# Designing a minibinder against an NSE1 homolog

Our target is the non-structural maintenance of chromosomes element 1 homolog from Trebouxiophyceae.

Target sequence: MMVRGWLPEADARSLYKQLLKTQDDSGYELLVADINASLTLVQLQLRRLKFQLDDVWYVGLVNLVSDDVSKQAGTQLTHEQLNFYRTIIEAIALLPDAEEGKGEISSTQILNLSPGSQATQASQAEGSQQAVGKKLTMAQKQETLLQLVKEGWLWHMPGRAGYYSIGVRTFLEMPEYLMALELPDETRAAWEKFL

Starting binder: SEEDVIELIEEVINSDDDDKQEEIARKLVKLIKEKLKSKKGSKSDKRRRRAQKIEWKFLAAILGGYNYENGWVDELFDILDDDDDDDDDDD

A model of the two together, with the target as the first chain:
């Protein structure tokens, strides 16, 4: 991947200081605002988010009009892989600790998930035969999981092998998708505060 | 014309594989290089141009992952830095 498009805001401020040859980053917000005025012409935005798992602010370049997970989460993923991703996100979102963005799921639970036509998961169906389609093998699920972590859509819990949560990029780039899920009331209220 | 740069940034973000991303990023570098050659203007134009170059560097670094070596980002910074030297070397 030659393009990332997201980073900790402290690093973005350091970049600002380097470019302006100054130690004063009080003009950083004005630079971002000027850039966003131009980006709005193509429906993009530099957006910031405080990631709840590490308490770090991130900034990233996001597409304002995309509400389709397949357009945002990965053009390299098959329909089966995207359904797997959606199933993982929905499983985490229903967890009791998801309300603080801290919901975590084990790799064993992830690998045993069954994507499909389960109505209670609030997945957005295309009317396709996805539930009838070929399921990912265990090896394909593991490869997809690693790719989702590598690309920032899932977060591998530091110091806890085999545990994962919703990644920075999912919160940053797909808040509309997340808020369209059938979230518990506490989770919806909490996510509205930091999204 | 600035719209052309921003549209290529959109294309980079929305491209679906690394080879395509690199191809579009190189188009972006070429377009910026051409835009720099065609400018001539007043002192207010030079200040606006300097501000624009900072914005392009900032966006390119964010896209390419600032802490990761990236050939097209380095090339873009070199092009923009060379242009600053030409404009400021009027002693």

Every structure and outcome here is computed rather than measured, so real binding may differ.

## Binder helices 3 and 4

We begin with D16Y/E55D/F58W/I62F, and the predicted effect is negative. In binder helix 3, F58 sits among hydrophobic target residues, including L15, L19, L31 and I35. W58 reaches target Y16 and L46 but leaves L19, while F62 loses the backbone hydrogen bond to target G5. The binder repositions, pulling its I6 away from the target. Extra bulk may be responsible, though no swap is tested alone.

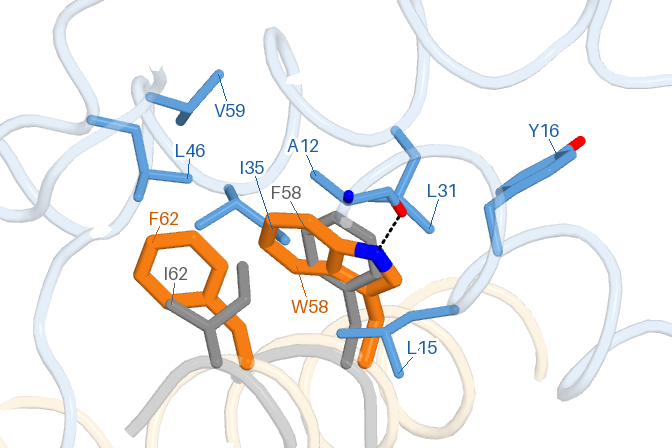
F58W and I62F near target L15, Y16, L31, I35 and L46, with old side chains gray, new ones orange and target residues blue. Throughout, dashed lines are the polar contacts of just the one model drawn; the description keeps to bonds found in a majority of the models.

With D74N, predicted binding is essentially unchanged. Neither side chain at this helix 4 position holds a steady contact with the target, so its charge seems to matter little. We keep the starting design as the parent sequence.

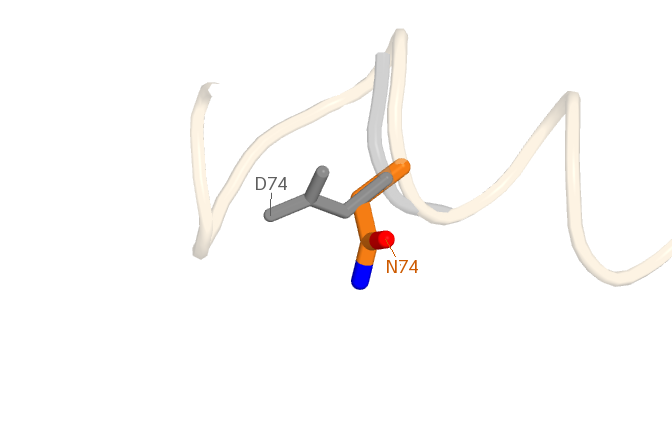
D74N, with no target residue close enough to draw.

## Helix 1 and the binder's loops

Next comes E10K, which is predicted to stabilize the complex. In helix 1, glutamate already rests against target V42 and L44. Lysine keeps those contacts and adds a hydrogen bond to the V42 backbone. That is a plausible source of the gain, since its amine can donate to a carbonyl, as a carboxylate cannot. K10 enters the parent sequence.

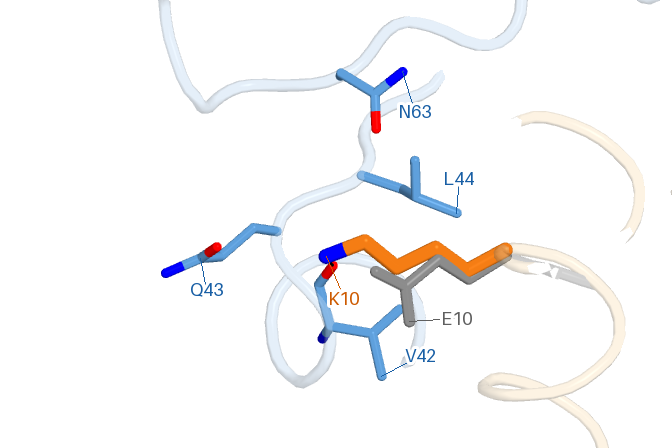
E10K beside target V42, Q43, L44 and N63.

The combination D16E/E22K/E55A/L63F ranks far lower, and the model can no longer place the binder reliably. In the parent sequence, E22 touches target M2, E55 touches target I35, and L63 leans on target L61 while hydrogen bonding to the R4 backbone. Phenylalanine might crowd that site, but we cannot tell which swap does the damage.

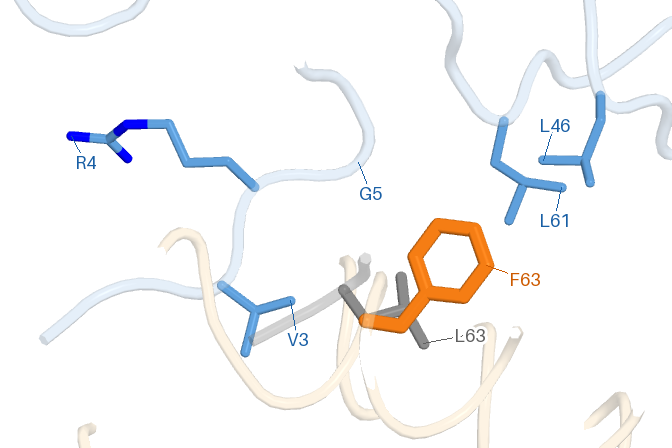
L63F among target V3, R4, G5, L46 and L61.

For S15R/L63S/Y68E, predicted binding is weaker. Loop residue R15 forms a salt bridge with target E173, but also approaches the like-charged R169. S63 gives up leucine's contact with target L61, and its backbone bonds to G5 instead of R4. The binder moves, and its K10 loses the hydrogen bond to target V42. The new salt bridge apparently cannot offset these losses.

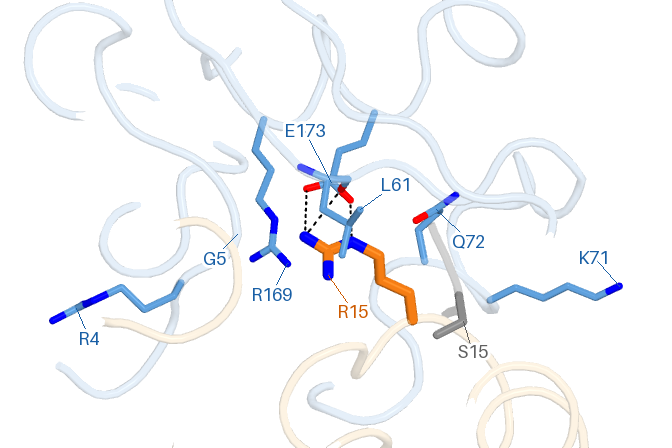
S15R near target L61, R169 and E173, with the old binder superimposed on the new placement.

W72E on its own reduces predicted binding. This helix 4 tryptophan lies against target M2 and hydrogen bonds to its backbone, whereas glutamate makes no lasting contact. The binder settles differently, and its I6 and K10 lose contacts at target V42. We can infer that the ring helps secure the target's N-terminus.

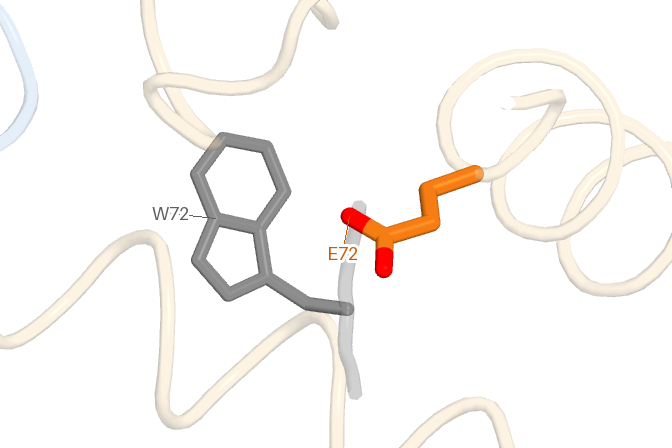
W72E, with the old binder overlaid on the new placement and no target residue within drawing range.

## Helix 3 and the target's L31–I35 surface

N14D/F58I/I62V leaves predicted binding about where it was. D14 drops asparagine's hydrogen bond to target N63. I58 keeps target L15, L19 and I35 and gains Y16, but loses A12, Y28 and L31. Meanwhile, V62 retains the backbone bond to target G5 and adds one to W6. Gains and losses may cancel, and the parent sequence stays.

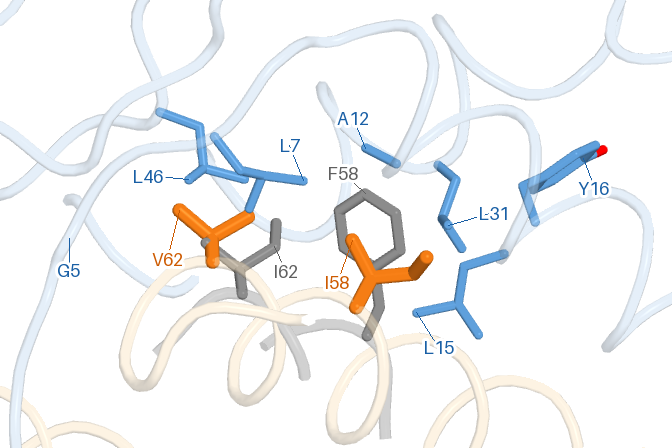
F58I and I62V with target G5, L7, A12, L15, Y16, L31 and L46.

When we make E3L/A51R/I62V, the predicted effect is positive. Alanine 51 had no steady partner, but arginine extends from helix 3 to lie along target L31 and form a salt bridge with D34. L3 only grazes target L41 and V42, and V62 preserves isoleucine's contacts with target G5 and L7. The arginine is the most visible change, though its share is unproven. All three swaps carry forward.

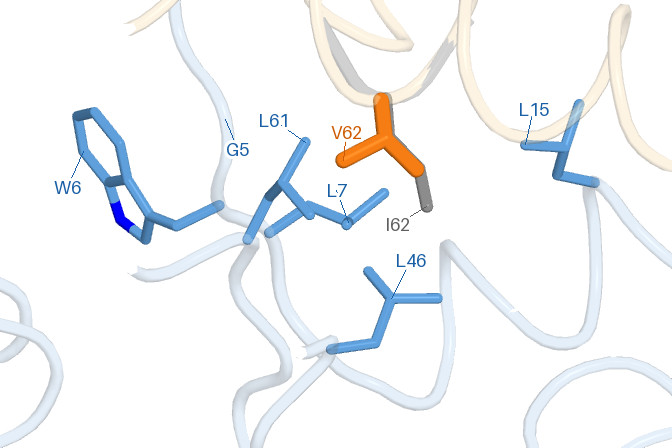
I62V surrounded by target G5, W6, L7, L15, L46 and L61.

The next step, R47K/R51A/E55M/Y68E, ranks about level with the parent sequence. A51 gives up the salt bridge to target D34, and E68 loses tyrosine's hydrogen bond to target R4. However, M55 removes a negative charge beside D34 while still touching target I35. Perhaps relieving that repulsion compensates for the lost attraction. We retain none of these swaps.

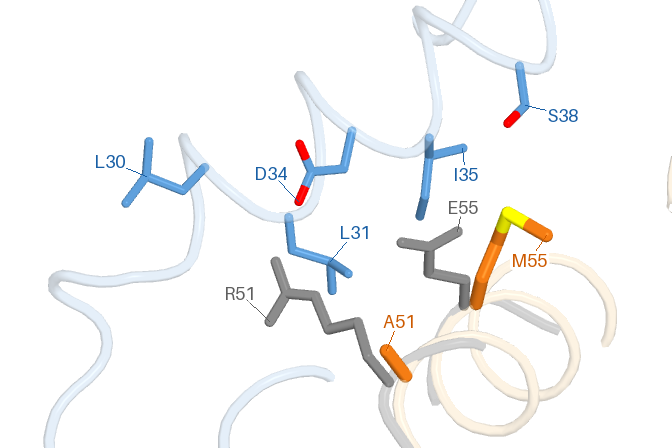
E55M and R51A facing target L30, L31, D34, I35 and S38.

## Around the target's N-terminal segment

L3Q/E7R/D17Q/Q21E is predicted to destabilize the complex. Positions 3, 7 and 17 lose what were only glancing contacts. In helix 2, Q21 lay against target V3, and E21 adds hydrogen bonds to the M2 and V3 backbone. But the binder is displaced, with I6 and K10 losing contacts at target V42, so a local gain may come at the expense of helix 1.

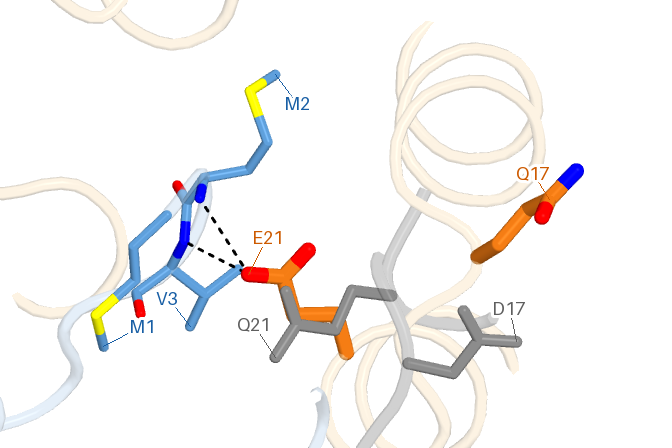
Q21E and D17Q with target M1, M2 and V3, the old binder superimposed on the new placement.

Y68P makes no appreciable difference to predicted binding. The loop tyrosine touches and hydrogen bonds to target R4, and proline does neither. Elsewhere, binder Q21 gains a hydrogen bond to the target V3 backbone. The tyrosine looks dispensable, although the parent sequence keeps it.

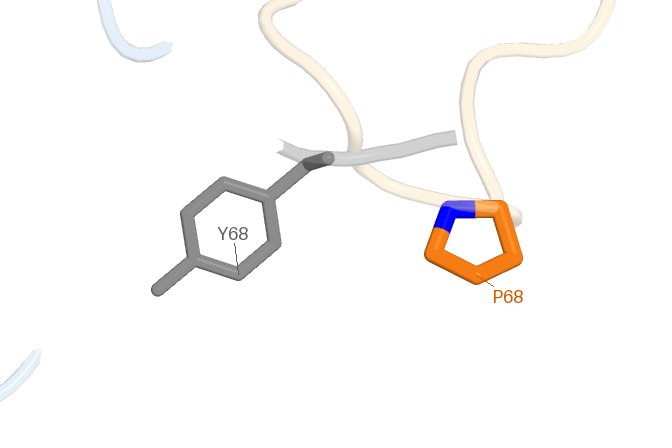
Y68P, with the old binder overlaid on the new placement and no target residue near enough to show.

The single swap Q21K makes predicted binding much weaker. Lysine still touches target V3, as glutamine did, while binder I6 loses target S38 and binder I54 loses target L31. A positive charge may be unwelcome beside the target's N-terminus, but these modest contact changes do not explain so large a drop.

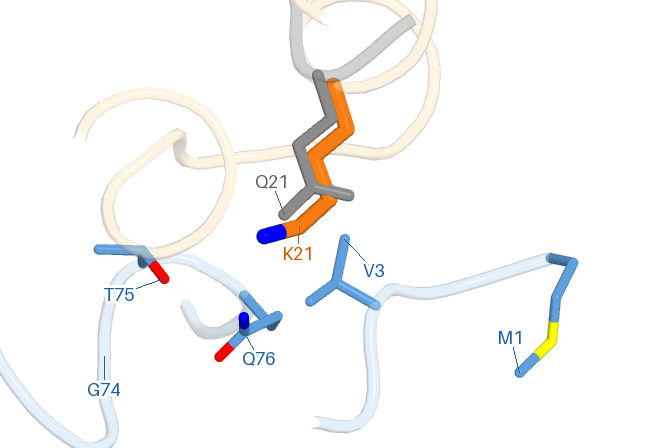
Q21K near target M1, V3, G74, T75 and Q76.

With D16L, the predicted effect is strongly negative. The loop aspartate only brushes target A73 and Q76, and leucine finds no steady partner. Yet the whole binder adopts another position, losing contacts from I6 and K10 to target V42. Aspartate may help shape the loop between helices 1 and 2, which would fit the lower rankings of the earlier designs containing D16Y and D16E.

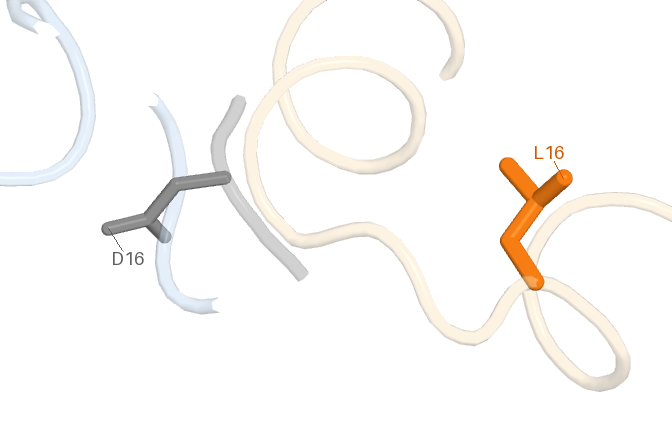
D16L, with the old binder superimposed on the new placement and no target residue close enough to draw.

A25L/E55A/V62P is predicted to destabilize the complex severely, leaving no trustworthy binding arrangement. In the parent sequence, A25 touches target M1, E55 touches target I35, and V62 makes its backbone bond to target G5. Proline lacks an amide hydrogen and tends to disrupt helices, so it is a natural suspect, though the other swaps may contribute.

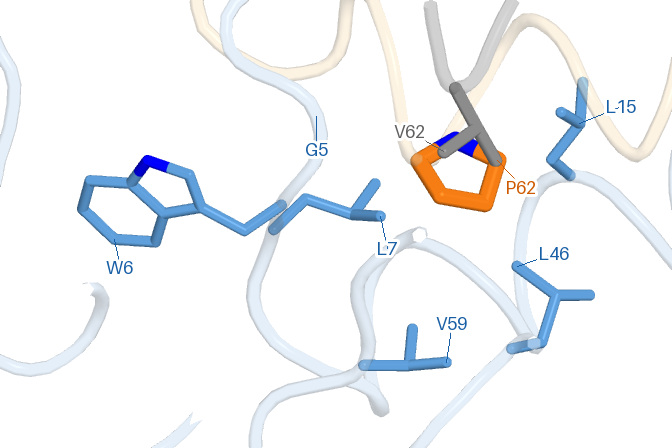
V62P beside target G5, W6, L7, L15, L46 and V59.

For N14P/D17N/Q21L, predicted binding is sharply reduced. P14 loses the hydrogen bond to target N63, L21 leaves target V3, and the binder slips from its earlier position at target V42. The N63 bond also vanished with N14D, in a design that held its rank. Proline's strain on helix 1 or the replacement of Q21 therefore seems a likelier cause.

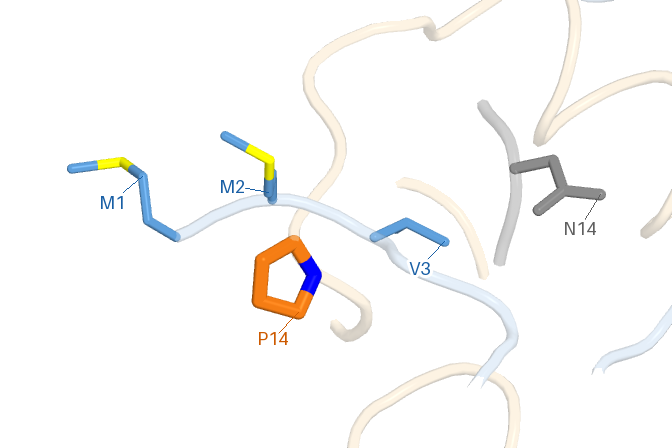
N14P, with target M1, M2 and V3 drawn and the old binder overlaid on the new placement.

## Helices 1 and 3 around target L61

L59R ranks far lower, with no dependable placement of the binder. Leucine in helix 3 nestles among target I35, L39 and L61, all hydrophobic. Arginine would bring a long, charged side chain into that patch, and the cost of burying it is the probable explanation.

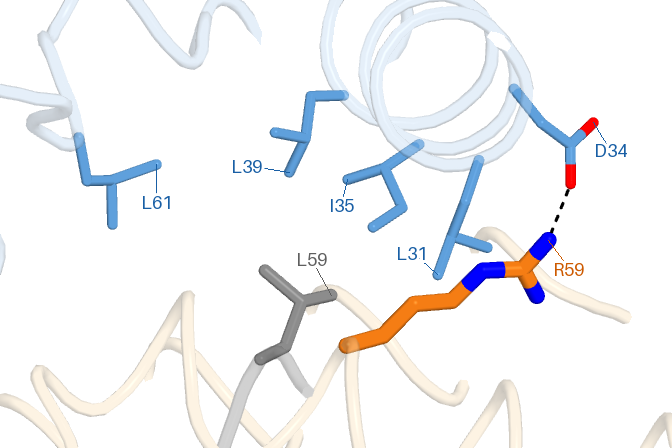
L59R with target L31, D34, I35, L39 and L61.

I9R/E55R/G65D also has a large negative predicted effect, and again the model finds no convincing complex. R55 might have paired with target D34, but we have no evidence that it does. Binder I9 lay at the edge of target L44 and L61, and G65 just reached target R4. Charge near those leucines or lost loop flexibility could be responsible.

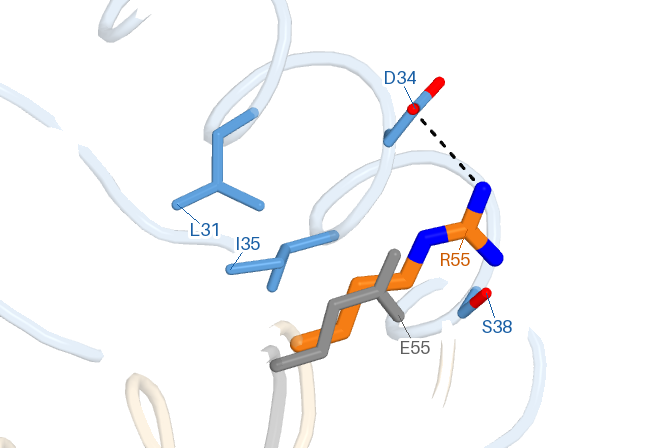
E55R opposite target L31, D34, I35 and S38.

With I6L/I13F/I24L/N67K, predicted binding is improved. F13 keeps isoleucine's contacts with target L44 and L61 and extends to V62. Loop residue K67 turns a faint contact with target D11 into a salt bridge. L6 retains target S38 and V42 but releases L39 and L41, and position 24 remains off the interface. Broader hydrophobic coverage and charge pairing plausibly both help, and all four swaps join the parent sequence.

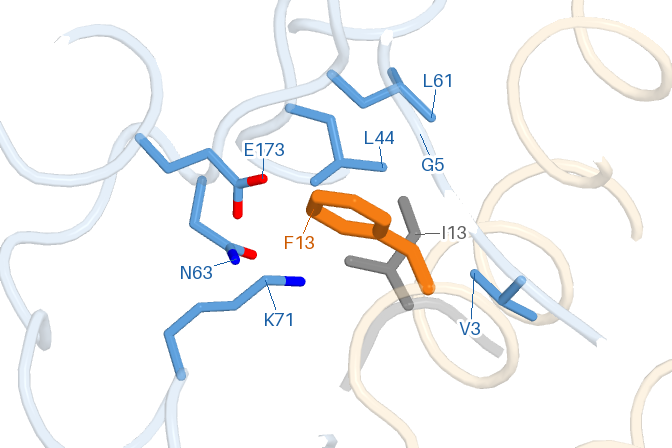
I13F near target V3, G5, L44, L61 and N63.

## The interface as a whole

The best design carries E3L/I6L/E10K/I13F/I24L/A51R/I62V/N67K. It ranks far higher than the starting binder, and its interface is predicted with confidence.

Best sequence: SELDVLELIKEVFNSDDDDKQEELARKLVKLIKEKLKSKKGSKSDKRRRRRQKIEWKFLAAVLGGYKYENGWVDELFDILDDDDDDDDDDD

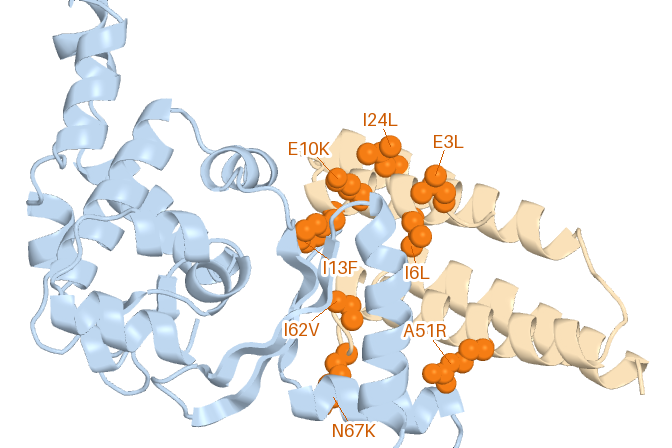
The whole complex, with the target pale blue, the binder pale orange and side chains that differ from the start shown as orange spheres.

So what does this target want? The predictions favor a hydrophobic center on binder helix 3. F58 lies among target L15, L19, L31 and I35, and L59 meets target I35 and L39. Valine or isoleucine suits position 62, and L63 is worth keeping, with both backbones hydrogen bonding to target R4 or G5.

On helix 1, the predictions favor K10, which bonds to the target V42 backbone, and hydrophobic side chains at 6 and 13. At the target's N-terminus, they favor binder Q21 against V3 and W72 against M2. Binder R51 and K67 complement target D34 and D11, although each helped only as part of a group of swaps.

The clearest things to avoid are arginine at 59, lysine at 21, leucine at 16 and glutamate at 72, each predicted to weaken binding on its own. Proline at 14 or 62 and aromatic rings at 62 or 63 are also suspect, on less direct evidence. Finally, the predictions favor keeping helix 1 seated at target V42, since designs that shift the binder and loosen it there rank lower even when they gain contacts elsewhere.